The starting design is a 115-residue nanobody (VHH), modelled lying along a largely helical face of its target, a TfoX/Sxy family protein from Pokkaliibacter. The target sequence may represent a single domain.

Target sequence: MALLPNLGPKSAALLAAIGITQAEQIAELGAVGVYHRLEQAGMKVSLNLLWAMAAGLQQRHWTALTASEKARLLMELEEWREWQRMSHAAADSGDT

Starting nanobody: QVQLVESGGGLVQAGGSLRLSCAASGFTIPLIFAAWYRQAPGKEREWVAAIDLVDGDIKYADSVKGRFTISRDNAKNTVYLQMNSLKPEDTAVYYCYVANDETYWGQGTQVTVSA

The two are predicted to dock like this:
Amino acid sequence: MALLPNLGPKSAALLAAIGITQAEQIAELGAVGVYHRLEQAGMKVSLNLLWAMAAGLQQRHWTALTASEKARLLMELEEWREWQRMSHAAADSGDT
Amino acid sequence: QVQLVESGGGLVQAGGSLRLSCAASGFTIPLIFAAWYRQAPGKEREWVAAIDLVDGDIKYADSVKGRFTISRDNAKNTVYLQMNSLKPEDTAVYYCYVANDETYWGQGTQVTVSA
């Protein structure tokens, strides 16, 4: 049973490994948020998975995403990565 | 070691043209996506143009459509941004951005358009 359109058994297993087993969880976090959590868990995932989740949430085939949509997803990913780096720097300055 | 080297920036009068280059080297996994972003002083980085290196899809931000052209030379592993009809509002640091399974930024090149 597919979790979302465009997701196969290997993708579902990676998501289950980080506790994501329902489509509603992906919808709530967003495709980029889920992708970033996979990164943080040390999973080796391709950008095709990001495309698959983003398109799947809209009931589109992943090959239908445009270059501008991909650019916006990647910029959002950079924002998540930047936020994480800033949070670690703030924690370091406060506690030791 | 992965490297991106941007060049081609500088000072130009309004109405002029510049061609930016982004030479990629050291990649063992083929790039699938490239884009140009820019950041003006006091503003957030914004997307300018993108190319999907797998299917060739190209898109531009509305503010540059018709004036800027993104292209690539696969033999040289280089992405270009031809910027025509430049306006003072185009003044910014321009960044090359490429991706495969990882994402990479260039160092940035200054473009200054004087009135």
């Amino acid at each position: 049973m597919a979790l979302l359109p465009n997701l196969g058994p290997k993708s579902a297993a990676l998501l289950a490994a980080i506790g994501i087993t329902q489509a509603e969880q992906i919808a709530e976090l967003g495709a980029v948020g889920v992708y970033h959590r996979l990164e943080q868990a040390g999973m080796k995932v391709s950008l095709n998975l990001l495309w698959a989740m983003a398109a799947g949430l809209q009931q589109r085939h992943w090959t239908a995403l445009t270059a501008s949509e991909k650019a916006r997803l990647l910029m959002e990913l950079e924002e998540w990565r930047e936020w994480q780096r800033m949070s670690h720097a703030a924690a370091d300055s406060g506690d030791t | 070691q992965v490297q991106l080297v941007e060049s081609g920036g500088g000072l130009v009068q309004a109405g002029g043209s510049l061609r930016l280059s982004c030479a990629a080297s050291g990649f063992t996994i083929p790039l699938i996506f490239a884009a140009w972003y820019r950041q003006a002083p006091g503003k957030e980085r914004e997307w300018v143009a993108a190319i999907d290196l797998v299917d060739g899809d190209i898109k531009y931000a509305d503010s540059v459509k018709g004036r800027f052209t993104i292209s690539r030379d696969n033999a040289k592993n280089t992405v270009y941004l031809q910027m025509n009809s430049l306006k003072p509002e185009d003044t910014a640091v321009y960044y090359c951005y490429v991706a495969n399974d990882e994402t990479y930024w260039g160092q940035g090149t200054q473009v200054t358009v004087s009135a």

Numbering runs sequentially along each chain, without an antibody numbering scheme. All structures and outcomes here are computed, with no affinity measurements behind them.

The nanobody chiefly faces the target's helical stretch from A67 to R81. In CDR1, binder F33 rests against target A67, K70, A71 and L74, while I32 touches target L47. In CDR2, binder A50 meets target A67, D52 forms a salt bridge with K70, D57 hydrogen bonds to the A67 backbone, and K59 lies across T66, A67 and S68. In CDR3, binder Y97 contacts target L74 and E78, D101 touches S46, and T103 hydrogen bonds to E78 and R81. The framework joins in through binder Y37, R45, W47 and W105, which together cover target S68, A71, M75 and E78.

Each round makes one or more swaps in the working design, the best binder so far, and is judged against it.

## Round 1: F33S and D52E

Swapping F33S in CDR1 and D52E in CDR2 gives a variant that underperforms in silico by a wide margin. It cannot be placed reliably on the target. Serine gives up the ring that covered target A67, K70, A71 and L74, while glutamate keeps the charge that paired with K70 but holds it farther out. Either could be responsible, and neither is kept.

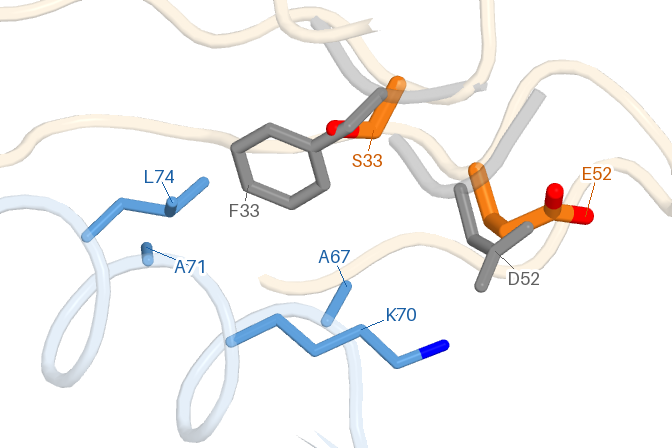
F33S and D52E laid onto the earlier design's pose near target A67, K70, A71 and L74, with old side chains gray, new ones orange and target residues blue. Only one of the repeated predictions is pictured each time, with dashes for its possible hydrogen bonds; some don't hold up in repeat predictions, and the text doesn't count them.

## Round 2: Y97Q

Y97Q, at the base of CDR3, outperforms the starting design in silico. The tyrosine touched target L74 and E78, whereas glutamine touches only L74. Binder T103 loses its hydrogen bond to E78, but binder Y37, W47 and D57 gain packing against target A71, R72 and A67, respectively. A slimmer side chain may let the surrounding surface settle closer. Q97 enters the working design.

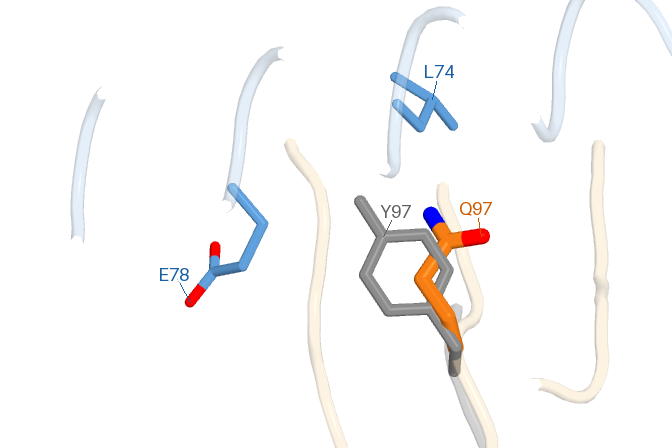
Y97Q beside target L74 and E78.

## Round 3: I32Q

With I32Q in CDR1, the variant outperforms the working design in silico. The isoleucine no longer had a steady target contact at this stage, and glutamine makes a hydrogen bond to target W51. A polar group that finds a partner probably serves better here than an unengaged hydrophobic one. Q32 is carried forward.

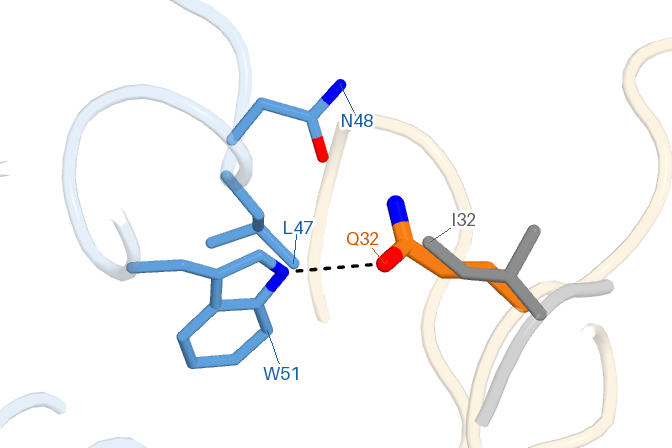
I32Q with target L47, N48 and W51.

## Round 4: F33Y

The CDR1 swap F33Y underperforms heavily in silico. Tyrosine still meets target K70, A71 and L74 and adds a hydrogen bond to the A71 backbone, but the contact with A67 goes, as does that between binder W47 and target R72. The site may fit phenylalanine so closely that even a hydroxyl shifts the ring, at a cost the new bond cannot repay. F33 stays.

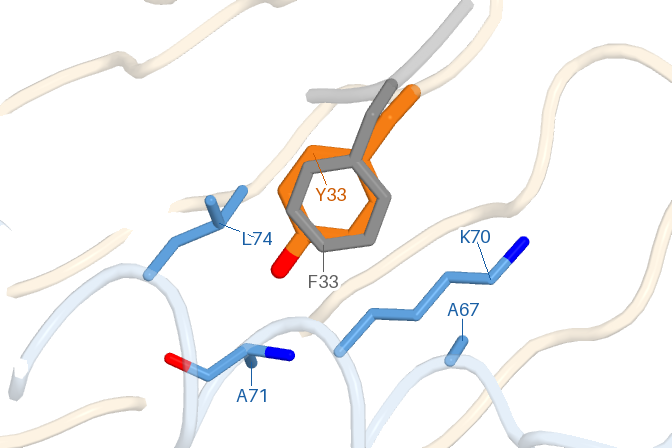
F33Y against target A67, K70, A71 and L74.

## Round 5: A50S

A50S, in CDR2, underperforms by a large margin in silico. Serine touches target A67 just as alanine did, although binder Y37 and W47 lose their packing against target A71 and R72. One plausible reading is that a hydroxyl pressed against a methyl group gives up water without gaining a hydrogen bond. The working design keeps A50.

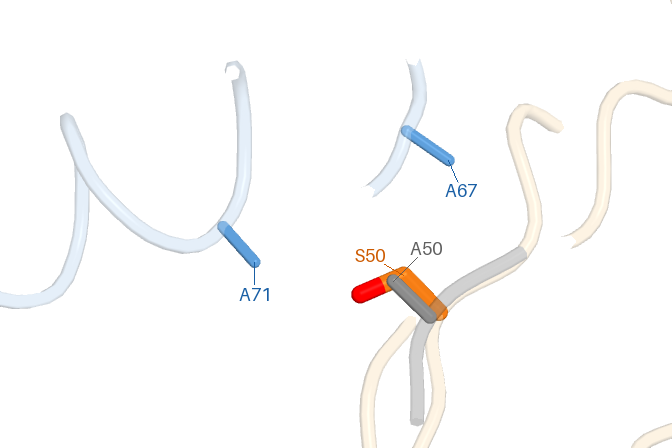
A50S near target A67 and A71.

## Round 6: D101G

In CDR3, D101G underperforms the working design severely in silico. The aspartate only grazed target Y35, V45, S46 and L47. Glycine still brushes Y35 and L47, and binder W47 loses target R72. Such faint contacts do not explain so large a drop, though glycine's flexibility might loosen the loop. D101 is retained.

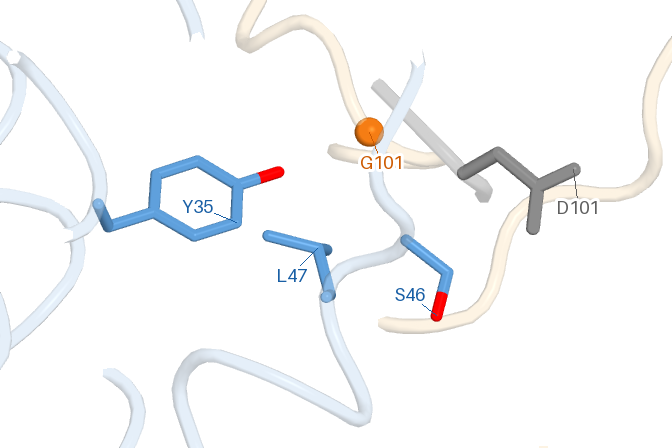
D101G with target Y35, S46 and L47.

## Round 7: F33L and A50N

Together, F33L in CDR1 and A50N in CDR2 underperform badly in silico. No trustworthy pose emerges. Leucine is hydrophobic but lacks the flat ring that spanned target A67 to L74, and asparagine brings a larger, polar group to the spot facing A67. Their effects cannot be separated, and both are discarded.

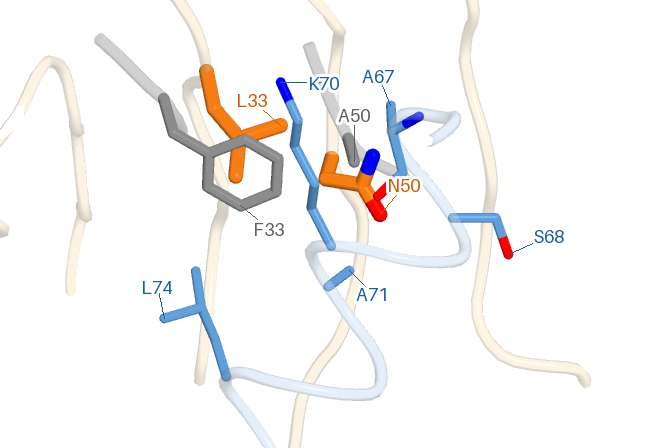
F33L and A50N with target A67, S68, K70, A71 and L74.

## Round 8: A50I

On its own, the CDR2 swap A50I greatly underperforms in silico. The model finds no dependable placement for it. Alanine sat directly against target A67, where a branched isoleucine probably has no room. Taken with the serine result, this suggests that position 50 needs to be both small and nonpolar, and it remains alanine.

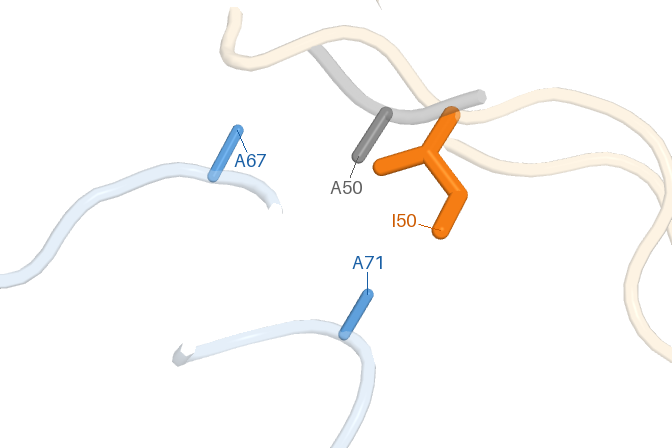
A50I beside target A67 and A71.

## Round 9: A35L and N100E

A variant carrying A35L in CDR1 and N100E in CDR3 underperforms sharply in silico. Its position on the target is unresolved. Binder A35 had only skimmed target A71, and binder N100 had only skimmed target L47. Leucine might crowd the helix, or the new charge might sit poorly near a hydrophobic residue, but the contacts do not settle the matter. Neither swap is adopted.

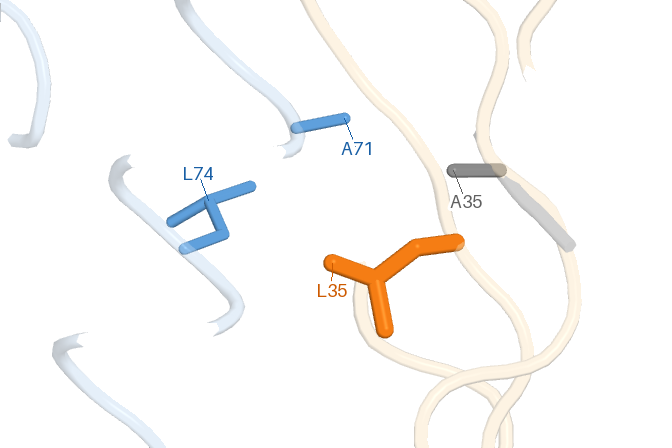
A35L near target A71 and L74.

## Round 10: F33W and K59L

Pairing F33W in CDR1 with K59L in CDR2 leaves the design underperforming steeply in silico. No credible binding pose is predicted. Tryptophan may be too large for phenylalanine's place between target A67 and L74, and leucine is shorter and less polar than the lysine that lay along T66, A67 and S68. With the cause uncertain, both are dropped.

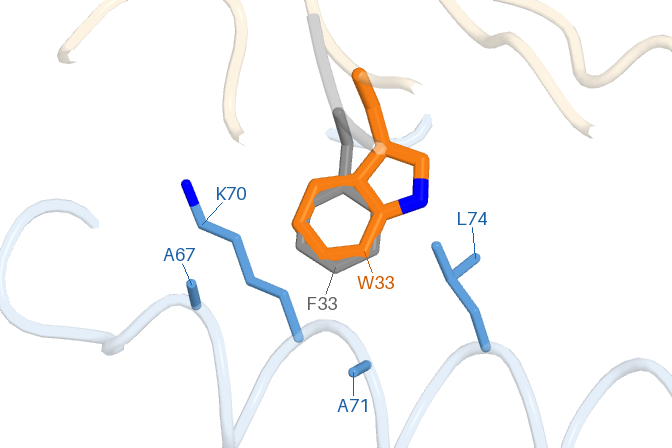
F33W with target A67, K70, A71 and L74.

## Round 11: D52Q

D52Q, a single swap in CDR2, underperforms drastically in silico. The complex is no longer modelled with confidence. Aspartate formed the salt bridge to target K70, which a longer, neutral glutamine cannot reproduce. Charge, reach or both probably matter, and the glutamate in round 1 cannot distinguish them because it came with F33S. D52 stays.

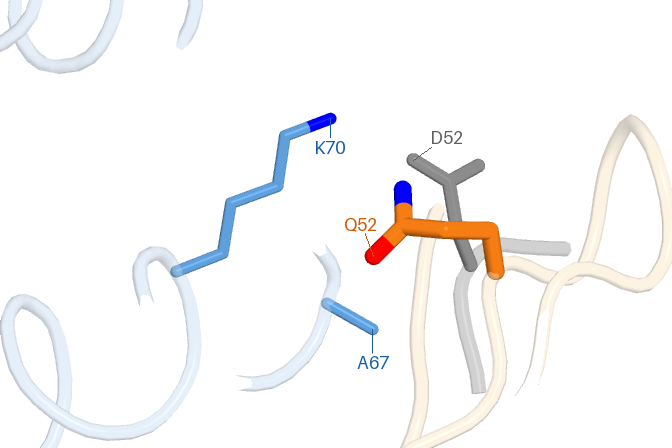
D52Q laid onto the earlier design's pose, beside target A67 and K70.

## Round 12: Q32R

Here the CDR1 swap is Q32R, and it underperforms in silico. Arginine hydrogen bonds to target N48, replacing glutamine's bond to W51. Making a polar contact is thus not enough, and the shorter, neutral amide seems better matched to this patch. The working design retains Q32.

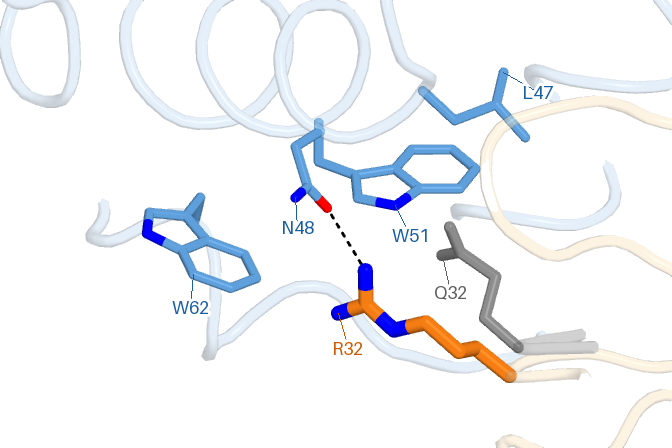
Q32R among target L47, N48, W51 and W62.

## Round 13: F33D and A99V

The combination of F33D in CDR1 and A99V in CDR3 underperforms by a long way in silico. It yields no convincing pose. Aspartate puts a charge where the ring covered mostly nonpolar target surface, and valine adds bulk where alanine lightly touched target L47 and L74. Losing the ring is a reasonable suspect, but valine is not tested alone. Both are set aside.

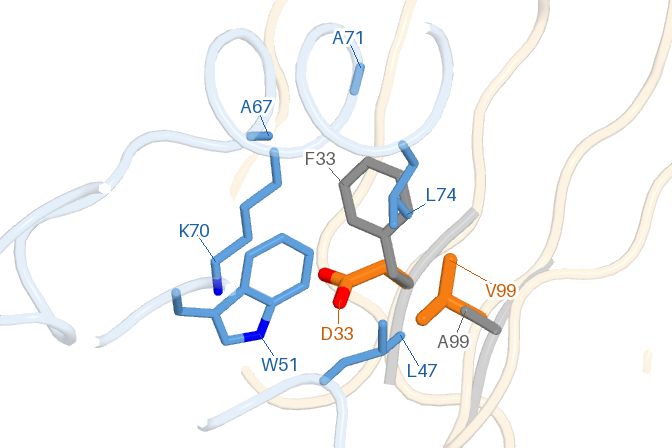
F33D and A99V laid onto the earlier design's pose, with target L47, W51, A67, K70, A71 and L74.

## Round 14: F33V

F33V, alone in CDR1, falls far behind, underperforming the working design in silico. Valine reaches target L74 but not A67, K70 or A71. Binder Y37, W47 and T103 also lose packing against target A71, R72 and L47. Hydrophobicity alone appears insufficient, since valine leaves much of the ring's footprint uncovered. F33 remains.

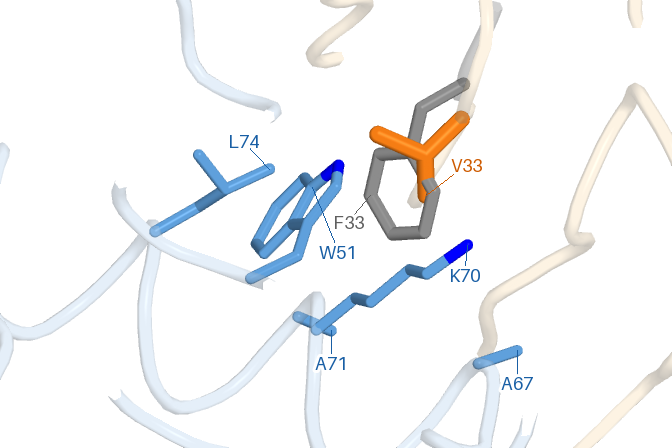
F33V with target W51, A67, K70, A71 and L74.

## Round 15: T103Q

The CDR3 swap T103Q performs about level with the working design in silico. Threonine touched target L47 and L74 and hydrogen bonded to R81, while glutamine keeps only the L74 contact. The lost interactions apparently contribute little, or are offset in ways the contacts do not show. With no clear gain, T103 stays.

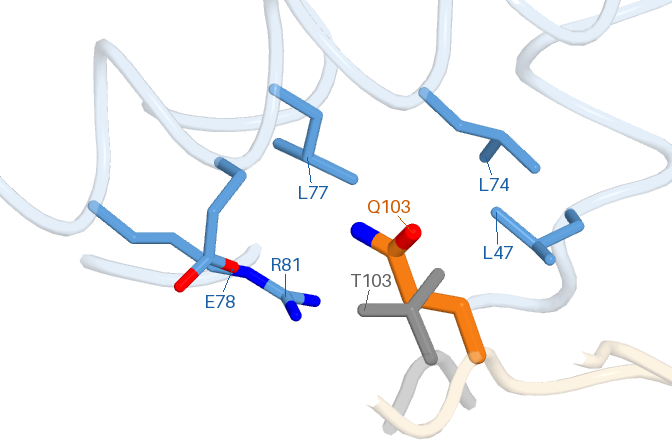
T103Q with target L47, L74, L77, E78 and R81.

## Round 16: I58A and Q97Y

Combining I58A in CDR2 with Q97Y in CDR3 produces a design that strongly underperforms in silico. Position 58 has no steady target contact before or after. Where glutamine just brushed target L74, the restored tyrosine contacts L74 and E78 and hydrogen bonds to E78. However, binder Y37, W47 and T103 lose packing against target A71, R72 and L74. This agrees with round 2, although I58A could also weaken the nanobody's own fold. Neither is kept.

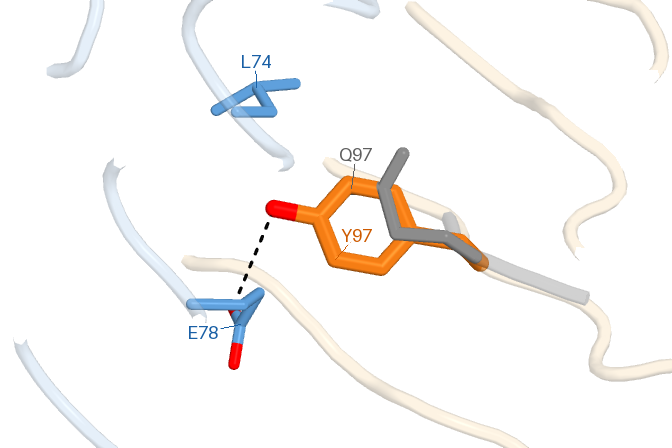
Q97Y beside target L74 and E78.

## Round 17: E102D and T103Y

The adjacent CDR3 swaps E102D and T103Y outperform the working design in silico. Glutamate had only grazed target L47, whereas the shorter aspartate forms a salt bridge with R81. Tyrosine gives up threonine's L47 contact and R81 hydrogen bond, but lies along target L74, L77, E78 and R81 and hydrogen bonds to both the side chain and backbone of E78.

Binder Q32 also gains a bond to target N48, while binder Y37 and W47 lose packing against target A71 and R72. A charge pair and a broad ring with a polar tip plausibly suit this mixed surface. The credit belongs to the pair, and both are carried forward.

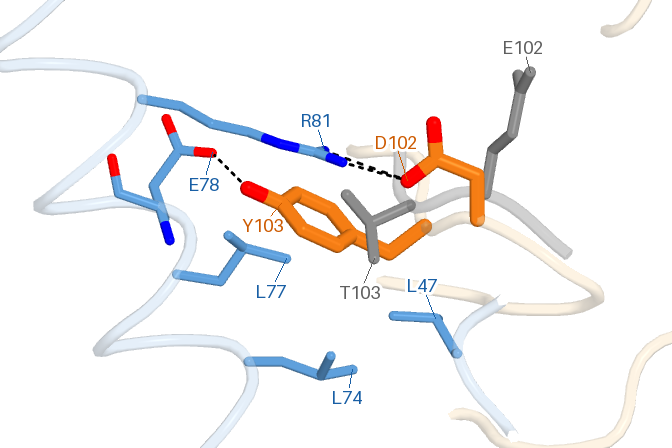
E102D and T103Y with target L47, L74, L77, E78 and R81.

## Round 18: A50Y and Y103F

With A50Y in CDR2 and Y103F in CDR3, the variant underperforms markedly in silico. It has no reliable placement. Phenylalanine lacks the hydroxyl available for bonding to target E78, while tyrosine brings a large ring to the small site facing A67. Earlier swaps at position 50 were damaging by themselves, so this result cannot establish the hydroxyl's value. Both are rejected.

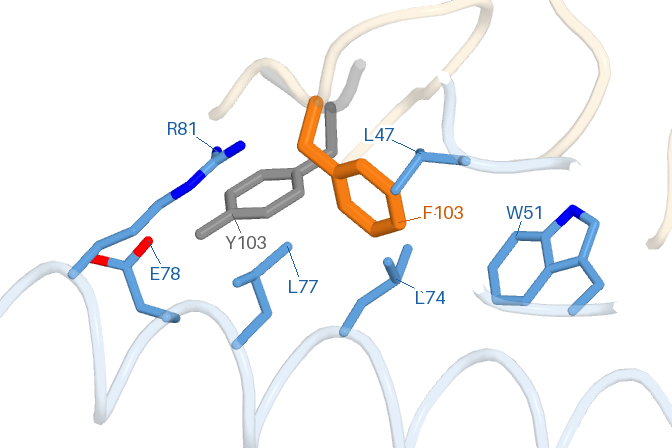
Y103F laid onto the earlier design's pose, with target L47, W51, L74, L77, E78 and R81.

## The resulting design and what the target favors

The best design overall comes from round 17 and carries I32Q, Y97Q, E102D and T103Y. It far outperforms the start in silico, and its interface is predicted with confidence.

Final nanobody: QVQLVESGGGLVQAGGSLRLSCAASGFTIPLQFAAWYRQAPGKEREWVAAIDLVDGDIKYADSVKGRFTISRDNAKNTVYLQMNSLKPEDTAVYYCQVANDDYYWGQGTQVTVSA

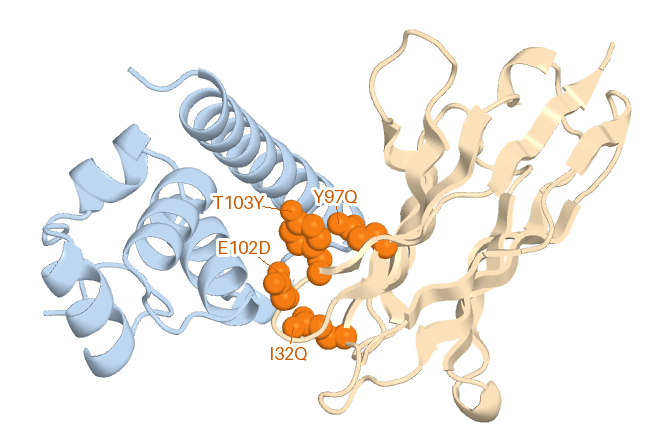
The whole final complex, with the target pale blue, the binder pale orange and side chains that differ from the start as orange spheres.

The predictions favor a close fit around target A67 to L74: phenylalanine at binder position 33, a small nonpolar alanine at 50, and aspartate at 52 to pair with target K70. Binder Y37, W47, D57, K59 and W105 supply surrounding contacts, though none is tested individually.

Beyond that core, they favor glutamine at binder position 32, bonding to target N48 and W51, and glutamine over tyrosine at 97, beside target L74. In CDR3, they favor keeping D101, which in the final model touches target S46 and shares a backbone hydrogen bond with target L47. They also favor binder D102 and Y103 together, offering a negative charge to target R81 and a hydrogen-bonding aromatic to the surface from L74 to R81.

For predicted binding, the things to avoid are shrinking or enlarging the binder's ring at 33, adding bulk or polarity at 50, replacing the acid at 52 with a longer neutral amide, and placing arginine at 32 or glycine at 101.